The target is a transcriptional regulator of the XRE family, a group of helix-turn-helix DNA-binding proteins. The site is a helical face bearing both hydrophobic and charged side chains, together with a nearby loop. The binder is a nanobody, numbered sequentially along its chain. All structures and effects on binding described here come from prediction, not from laboratory measurement.

Target sequence: MNSKKLTAEELTEKQEKVKAWLHILDKIYGVKMNVFSKAIGIHNQNLHNFRKGKRGLTEEKTILLEKVIVLKYGRLLMLEDREYESISK

Starting nanobody: QVQLQESGGGLVQAGGSLRLSCAVSGIPVSEYALYWYRQAPGKQRELVAIILRSGKTAYADSAKGRFTISRDNTKNTVYLQMDNLKPEDTAVYYCNAMRGFTSYWGQGTQVTVSS

Computed backbone of the complex, before any changes:
Amino acid sequence: MNSKKLTAEELTEKQEKVKAWLHILDKIYGVKMNVFSKAIGIHNQNLHNFRKGKRGLTEEKTILLEKVIVLKYGRLLMLEDREYESISK
Amino acid sequence: QVQLQESGGGLVQAGGSLRLSCAVSGIPVSEYALYWYRQAPGKQRELVAIILRSGKTAYADSAKGRFTISRDNTKNTVYLQMDNLKPEDTAVYYCNAMRGFTSYWGQGTQVTVSS
């Protein structure tokens, strides 16, 4: 697919978006966060610390986390982020 | 050209209130998720509040129950009502509009809460 590595700025933007979506899923939709830590192969505490800004994730884990969010919650993404509206058709 | 401009910051006593505004031009706020972030000196920028395209809202634990995000699509403006302010709320507050990976940031407004 895309072979181009993310710039530091692009990675930071992706991480901020991913954190915002995790907060939405947690607080609005009641999704348990261990779903995501299990899916991407990290300890629950590491995901918690990532969400609090106490640690980073690698680019690989960040991309995987985004993919898991889209896979499991794509319908919610389509409702809330116009960039994903075309997935349902 | 997209521009986000925060206003409404200032100095306020603990327990007081402020209303921040984020005037947006170049994009319709109705098509974006809108965010308020804040950054205190020596700390990382942290999420404060989200308003989704649908109008659903979410808040950081530190803001829940005290802050309210809203938007006015006819004025293309996003607001953060901040009540029962505490010295810990002292920070520069930024608005952010995001859709997919497209992101626009304001320049920030200083909020200072005195004890």

At the outset, the binder's CDR2 residues Ile50, Leu52, Lys56 and Ala58 cover the target's Ile24 and Ile28. Framework Leu47 lies against the target's His23, which also hydrogen-bonds to the binder's backbone at Tyr59. In CDR3, Met98 and Phe101 rest on the target's Lys17. Each mutant is made from, and compared with, the best design so far, called the incumbent.

The first mutant combines A33S and T57I, which are predicted to benefit binding. Position 33 in CDR1 has no lasting target contact with either side chain, and Ile57 in CDR2 only grazes the target's Ile28, as threonine did. New packing appears elsewhere, between the binder's Tyr35 and the target's Ile24, and between Phe101 and the target's Glu83 and Ile87. Any effect therefore seems indirect. Both mutations are kept.

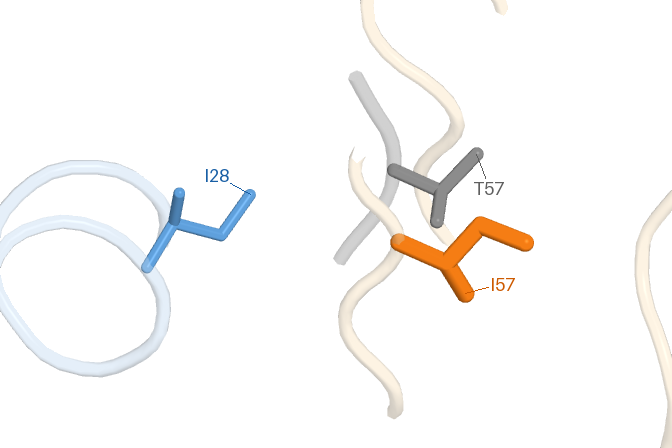
T57I beside the target's Ile28, with the old side chain gray, the new one orange and target residues blue. The close-ups each come from a single predicted structure, whose polar contacts are dashed; the discussion ignores those that don't recur across predictions.

With M98E, F101Y and T102V in CDR3, interaction with the target is expected to be favoured. Glu98 replaces methionine's packing on the target's Lys17 with a salt bridge. Tyr101 keeps an aromatic ring against Lys17 and Trp21, gives up contacts with Val70, Glu83 and Ile87, and hydrogen-bonds to Glu66, which phenylalanine's side chain cannot do. Val102 just reaches Glu83. Better polar pairing plausibly explains the gain, though no mutation can be credited alone. All three are carried forward.

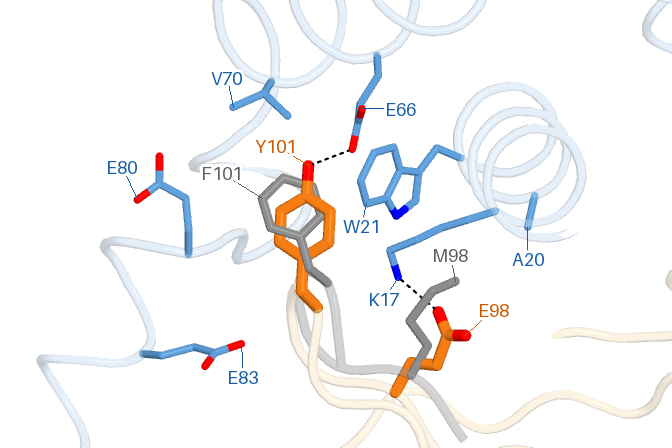
F101Y and M98E among the target's Lys17, Trp21, Glu66 and Glu83.

L52F, I57L and Y101I together give a large predicted regression from the incumbent. No reliable binding pose emerges, so only the former contacts offer clues. Leu52 had fitted against the target's Ile24, Ile28 and Tyr29, where a ring may be too bulky, and isoleucine at 101 lacks the hydroxyl that reached Glu66.

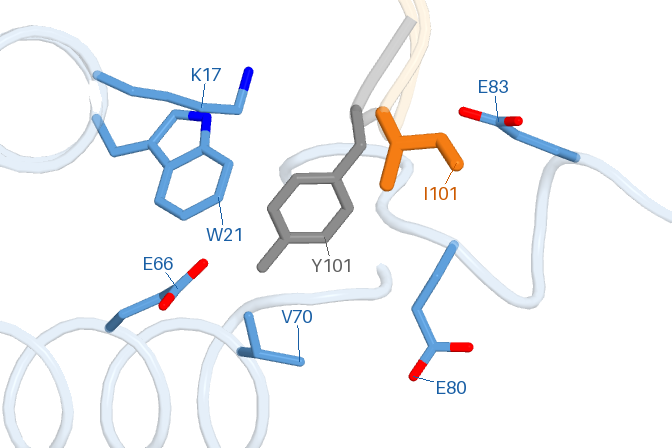
Y101I overlaid on the incumbent's pose, near the target's Lys17, Trp21 and Glu66.

The combination L34M, S54N and S103Q signals a possible affinity gain in the model. Ser54 of CDR2 had no steady partner in the incumbent, whereas the longer Asn54 hydrogen-bonds to the target's Tyr29 and packs against Met78. Met34 makes no stable target contact, and Gln103 brushes Lys17. Elsewhere, Glu98 now hydrogen-bonds to the target's Trp21, Arg99 forms a salt bridge with Glu80, and Tyr101 touches Glu83. The benefit may be spread among these contacts. This mutant becomes the incumbent.

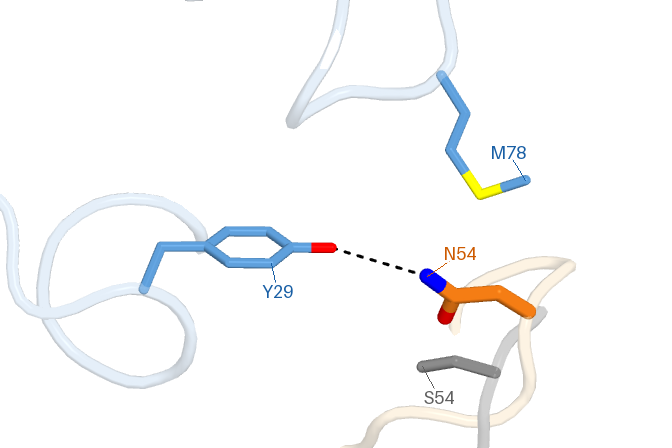
S54N with the target's Tyr29 and Met78.

Carrying Y59K, G100K and Y101H, the binder is predicted to bind worse than the incumbent. Lys59 preserves the backbone bond to the target's His23. Lys100 engages the target loop at Met78, Glu80 and Asp81, which glycine did not. His101 stays on Trp21 but loses Lys17 and the bond to Glu66, and the salt bridge from Arg99 disappears. The new contacts apparently fail to repay these losses.

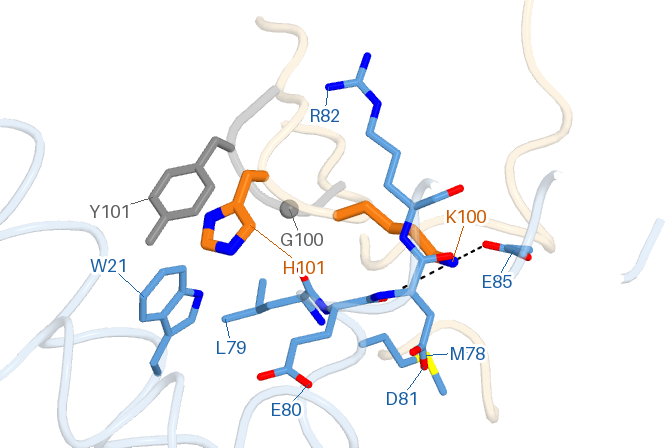
Y101H and G100K beside the target's Trp21 and the stretch from Met78 to Arg82.

Introducing I50L and Y59T into CDR2 impairs modelled binding. Leu50 still packs on the target's Ile24, and Thr59 retains the backbone bond to His23. The only contact lost is a distant one, between Tyr101 and the target's Lys17, so the contacts do not readily explain the decline.

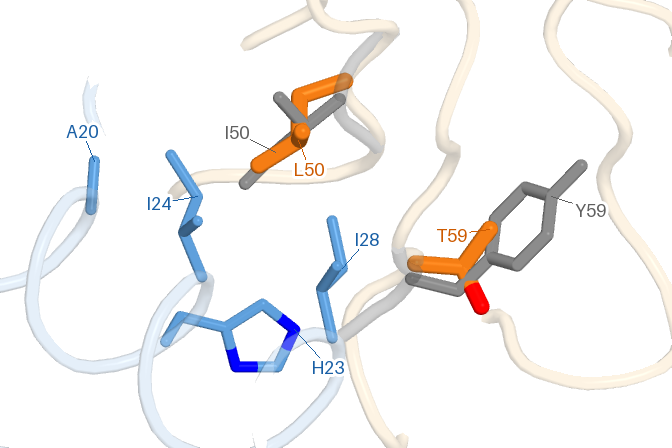
I50L and Y59T near the target's His23, Ile24 and Ile28.

As far as predicted binding goes, K56I, R99N and Y101R are strongly detrimental. Ile56 barely reaches the target's Ile28 and Tyr29, against which the longer lysine had packed. Asn99 exchanges the salt bridge with Glu80 for hydrogen bonds to the same residue. Arg101 leaves the Trp21 and Glu66 region for Arg82. Leu52 also loses Ile28 and Asn54 loses Tyr29, suggesting that both CDR2 and CDR3 have loosened their hold.

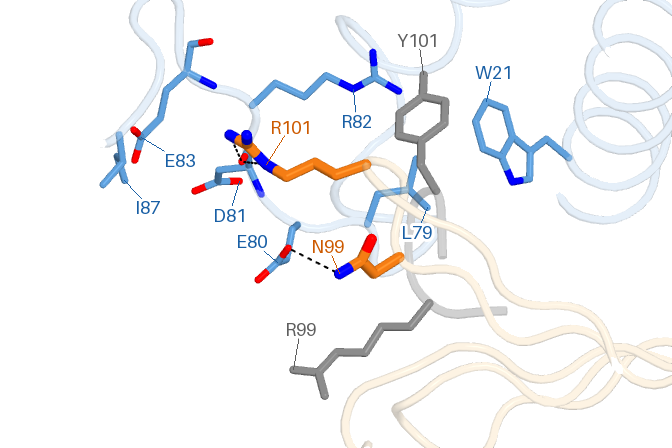
Y101R and R99N with the target's Trp21, Glu80 and Arg82.

Under I57P and A58G, the modelled interaction is heavily disfavoured. The complex can no longer be placed with confidence. Glycine removes the methyl group that Ala58 set against the target's Ile28, while proline removes a backbone NH and restricts the chain. Either could disturb this edge of CDR2.

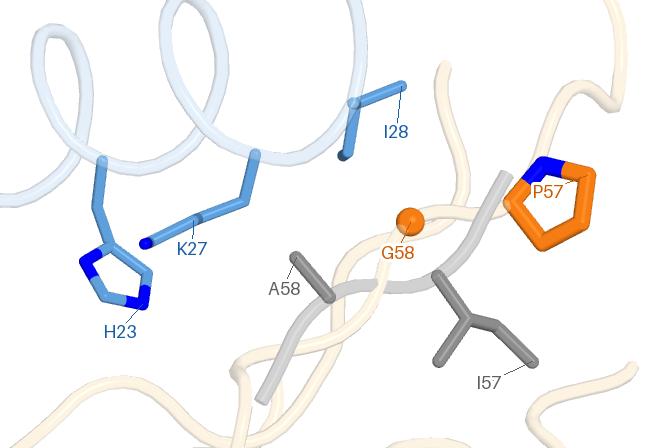
A58G and I57P near the target's His23, Lys27 and Ile28.

L52Y, I57V and G100E amount to a steep predicted step down from the incumbent. There is no dependable pose to inspect. Position 52 again receives a ring where leucine suited the hydrophobic patch. Glutamate at 100 adds bulk and negative charge where glycine lay close to the target's Leu79 and Glu83, so crowding or repulsion may contribute.

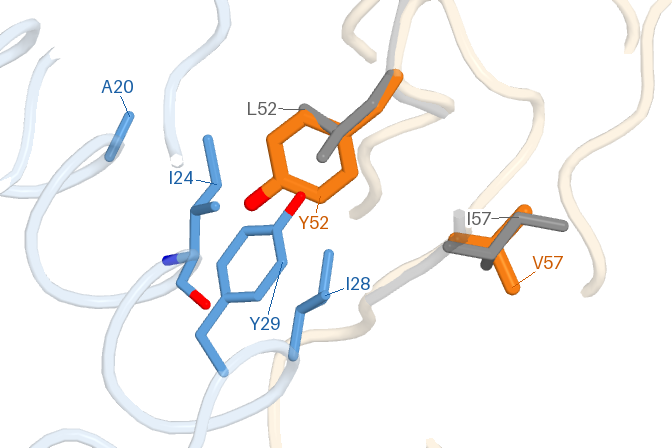
L52Y and I57V overlaid on the incumbent's pose, by the target's Ile24, Ile28 and Tyr29.

For Y35L, A58V and Y59F, the prediction points to a major loss of affinity. The binder finds no convincing orientation. Tyr35 of CDR1 had lightly touched the target's Ala20, Trp21 and Ile24, and leucine may fill that space less well. Valine may crowd Ile28 where alanine fitted. The Tyr59 bond used the backbone, so it says little about the missing hydroxyl.

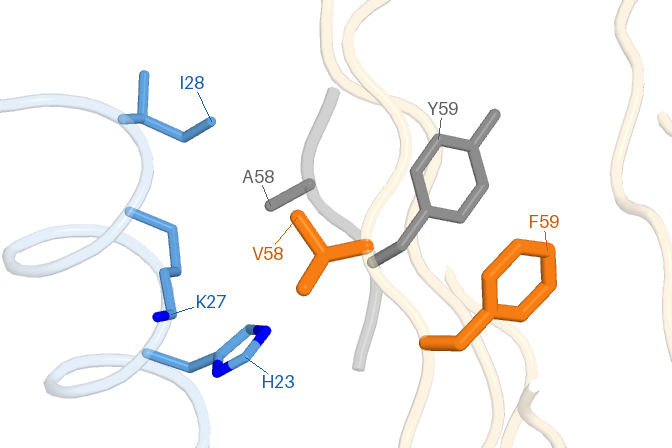
A58V and Y59F with the target's His23, Lys27 and Ile28.

With K56Y, E98D and Y101L, the binder is expected to bind far worse than the incumbent. Its pose is too uncertain to assign contacts. Aspartate shortens the side chain that reached the target's Trp21, leucine cannot hydrogen-bond to Glu66, and tyrosine replaces a flexible lysine beside Ile28 and Tyr29. Their separate effects cannot be resolved.

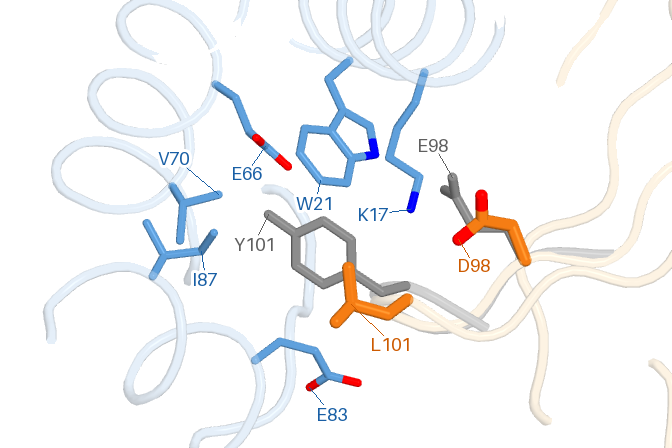
Y101L and E98D overlaid on the incumbent's pose, near the target's Lys17, Trp21 and Glu66.

When introduced together, I57S, E98Y and G100R severely impair predicted binding. Ser57 still skims the target's Ile28. Tyr98 replaces the hydrogen bond to Trp21 with packing on Lys17, Trp21 and Leu79, and Arg100 forms a backbone bond with Leu79. The binder shifts, losing its contacts from Leu52 to Ile28, Asn54 to Tyr29 and Arg99 to Glu80. The enlarged CDR3 seems to be accommodated at the expense of CDR2.

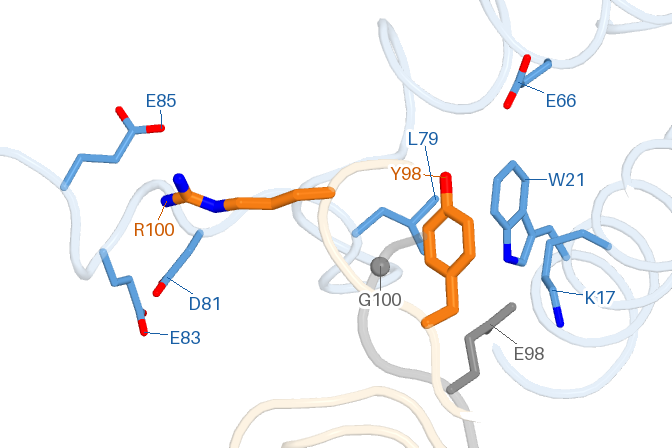
E98Y and G100R among the target's Lys17, Trp21, Leu79 and Glu83.

In terms of computed binding, K56E, I57S and Y101H are highly detrimental. No trustworthy complex results. Glu56 reverses the charge and shortens the chain that lay across the target's Ile28 and Tyr29. Histidine at 101 had already failed to keep the Glu66 bond, and the greater damage here may reflect the accompanying mutations.

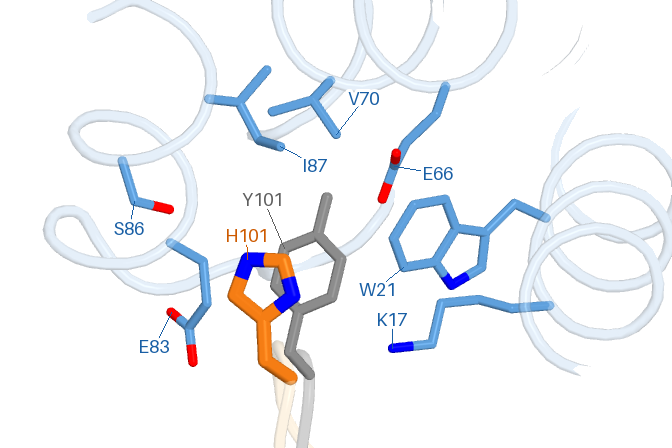
Y101H overlaid on the incumbent's pose, with the target's Lys17, Trp21 and Glu66.

With E98D, G100A and Q103L, association is predicted to be strongly disfavoured. Asp98 makes a salt bridge with the target's Lys17 in place of glutamate's bond to Trp21. Ala100 packs on Glu83, which Tyr101 no longer touches, and Leu103 remains peripheral. These changes look modest for so large a loss; the loop may depend on glycine's backbone freedom or glutamate's reach.

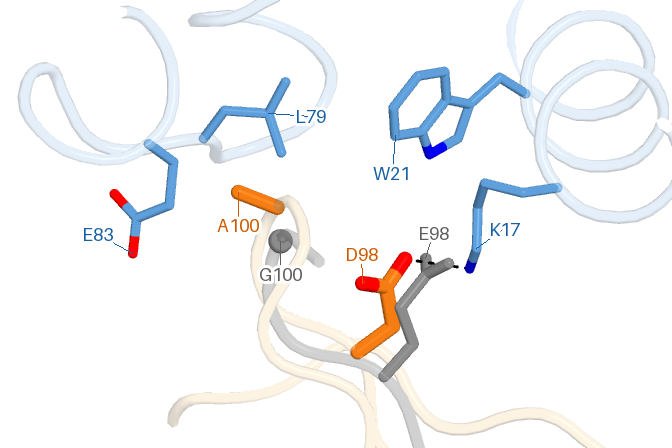
G100A and E98D near the target's Lys17, Trp21, Leu79 and Glu83.

The pair N54S and R99Y gives essentially no predicted change from the incumbent. Ser54 relinquishes the target's Tyr29 and Met78, and Tyr99 trades the Glu80 salt bridge for a glancing contact with Met78. Packing gained from Tyr35 to the target's Ile24 and from Arg45 to Glu16 may compensate. The original contacts at 54 and 99 thus appear dispensable, although the incumbent stays.

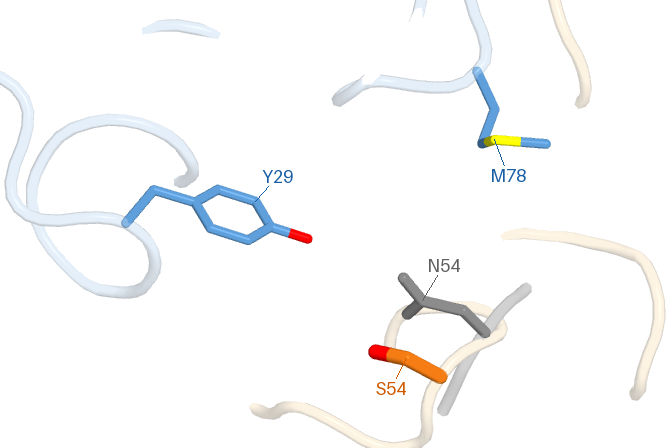
N54S beside the target's Tyr29 and Met78.

I50F, Y59L and G100S raise the prospect of a large affinity loss in the model. No well-defined pose remains. Phenylalanine may be too large for the place Ile50 occupied against the target's Ile24, and serine again puts a side chain at position 100. Leucine at 59 could in principle keep the backbone bond, leaving its role unclear.

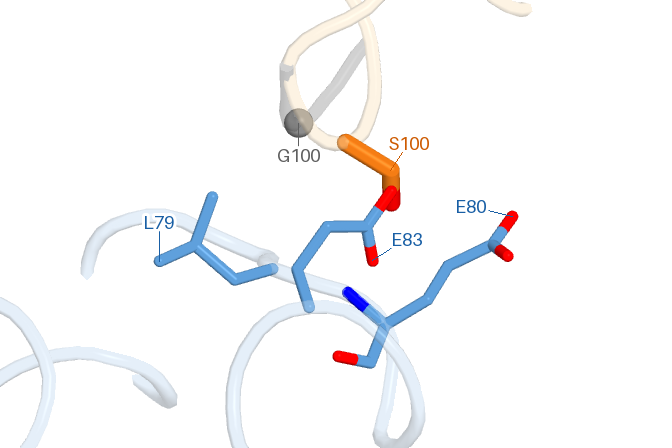
G100S overlaid on the incumbent's pose, near the target's Leu79, Glu80 and Glu83.

The best design overall is the fourth mutant, carrying A33S, L34M, S54N, T57I, M98E, F101Y, T102V and S103Q. It is predicted to bind far better than the starting nanobody, with a confidently modelled interface.

Final nanobody: QVQLQESGGGLVQAGGSLRLSCAVSGIPVSEYSMYWYRQAPGKQRELVAIILRNGKIAYADSAKGRFTISRDNTKNTVYLQMDNLKPEDTAVYYCNAERGYVQYWGQGTQVTVSS

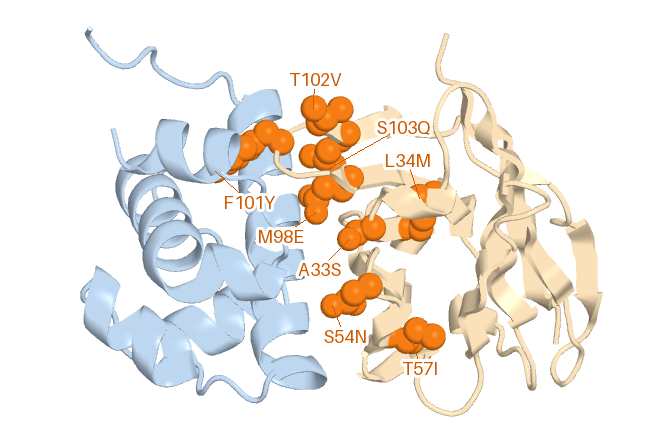
The final complex, with the target pale blue, the binder pale orange and side chains that differ from the start as orange spheres.

Against this target, the predictions favour two complementary surfaces. The hydrophobic patch of Ile24, Ile28 and Tyr29 suits the binder's aliphatic Ile50 and Leu52, a small Ala58 and the long chain of Lys56. Around the target's Lys17, Trp21 and Glu66, the preferred CDR3 has glutamate at 98 to accept a hydrogen bond, glycine at 100, and tyrosine at 101 to supply both a ring and a hydroxyl.

Supporting contacts come from the binder's Leu47 and the backbone of Tyr59 at the target's His23, and from framework salt bridges joining Arg45 to the target's Glu16 and Asp61 to its Lys52. Positions 54 and 99 appear more tolerant.

The predictions discourage rings at 50 or 52, resizing 58, shortening or enlarging 98, any side chain at 100, and replacing Tyr101. Every mutant that alters Lys56, Ile57 or Tyr59 also fares worse. Because mutations always come in groups, these preferences are inferences from recurring patterns, and none is established for a single residue.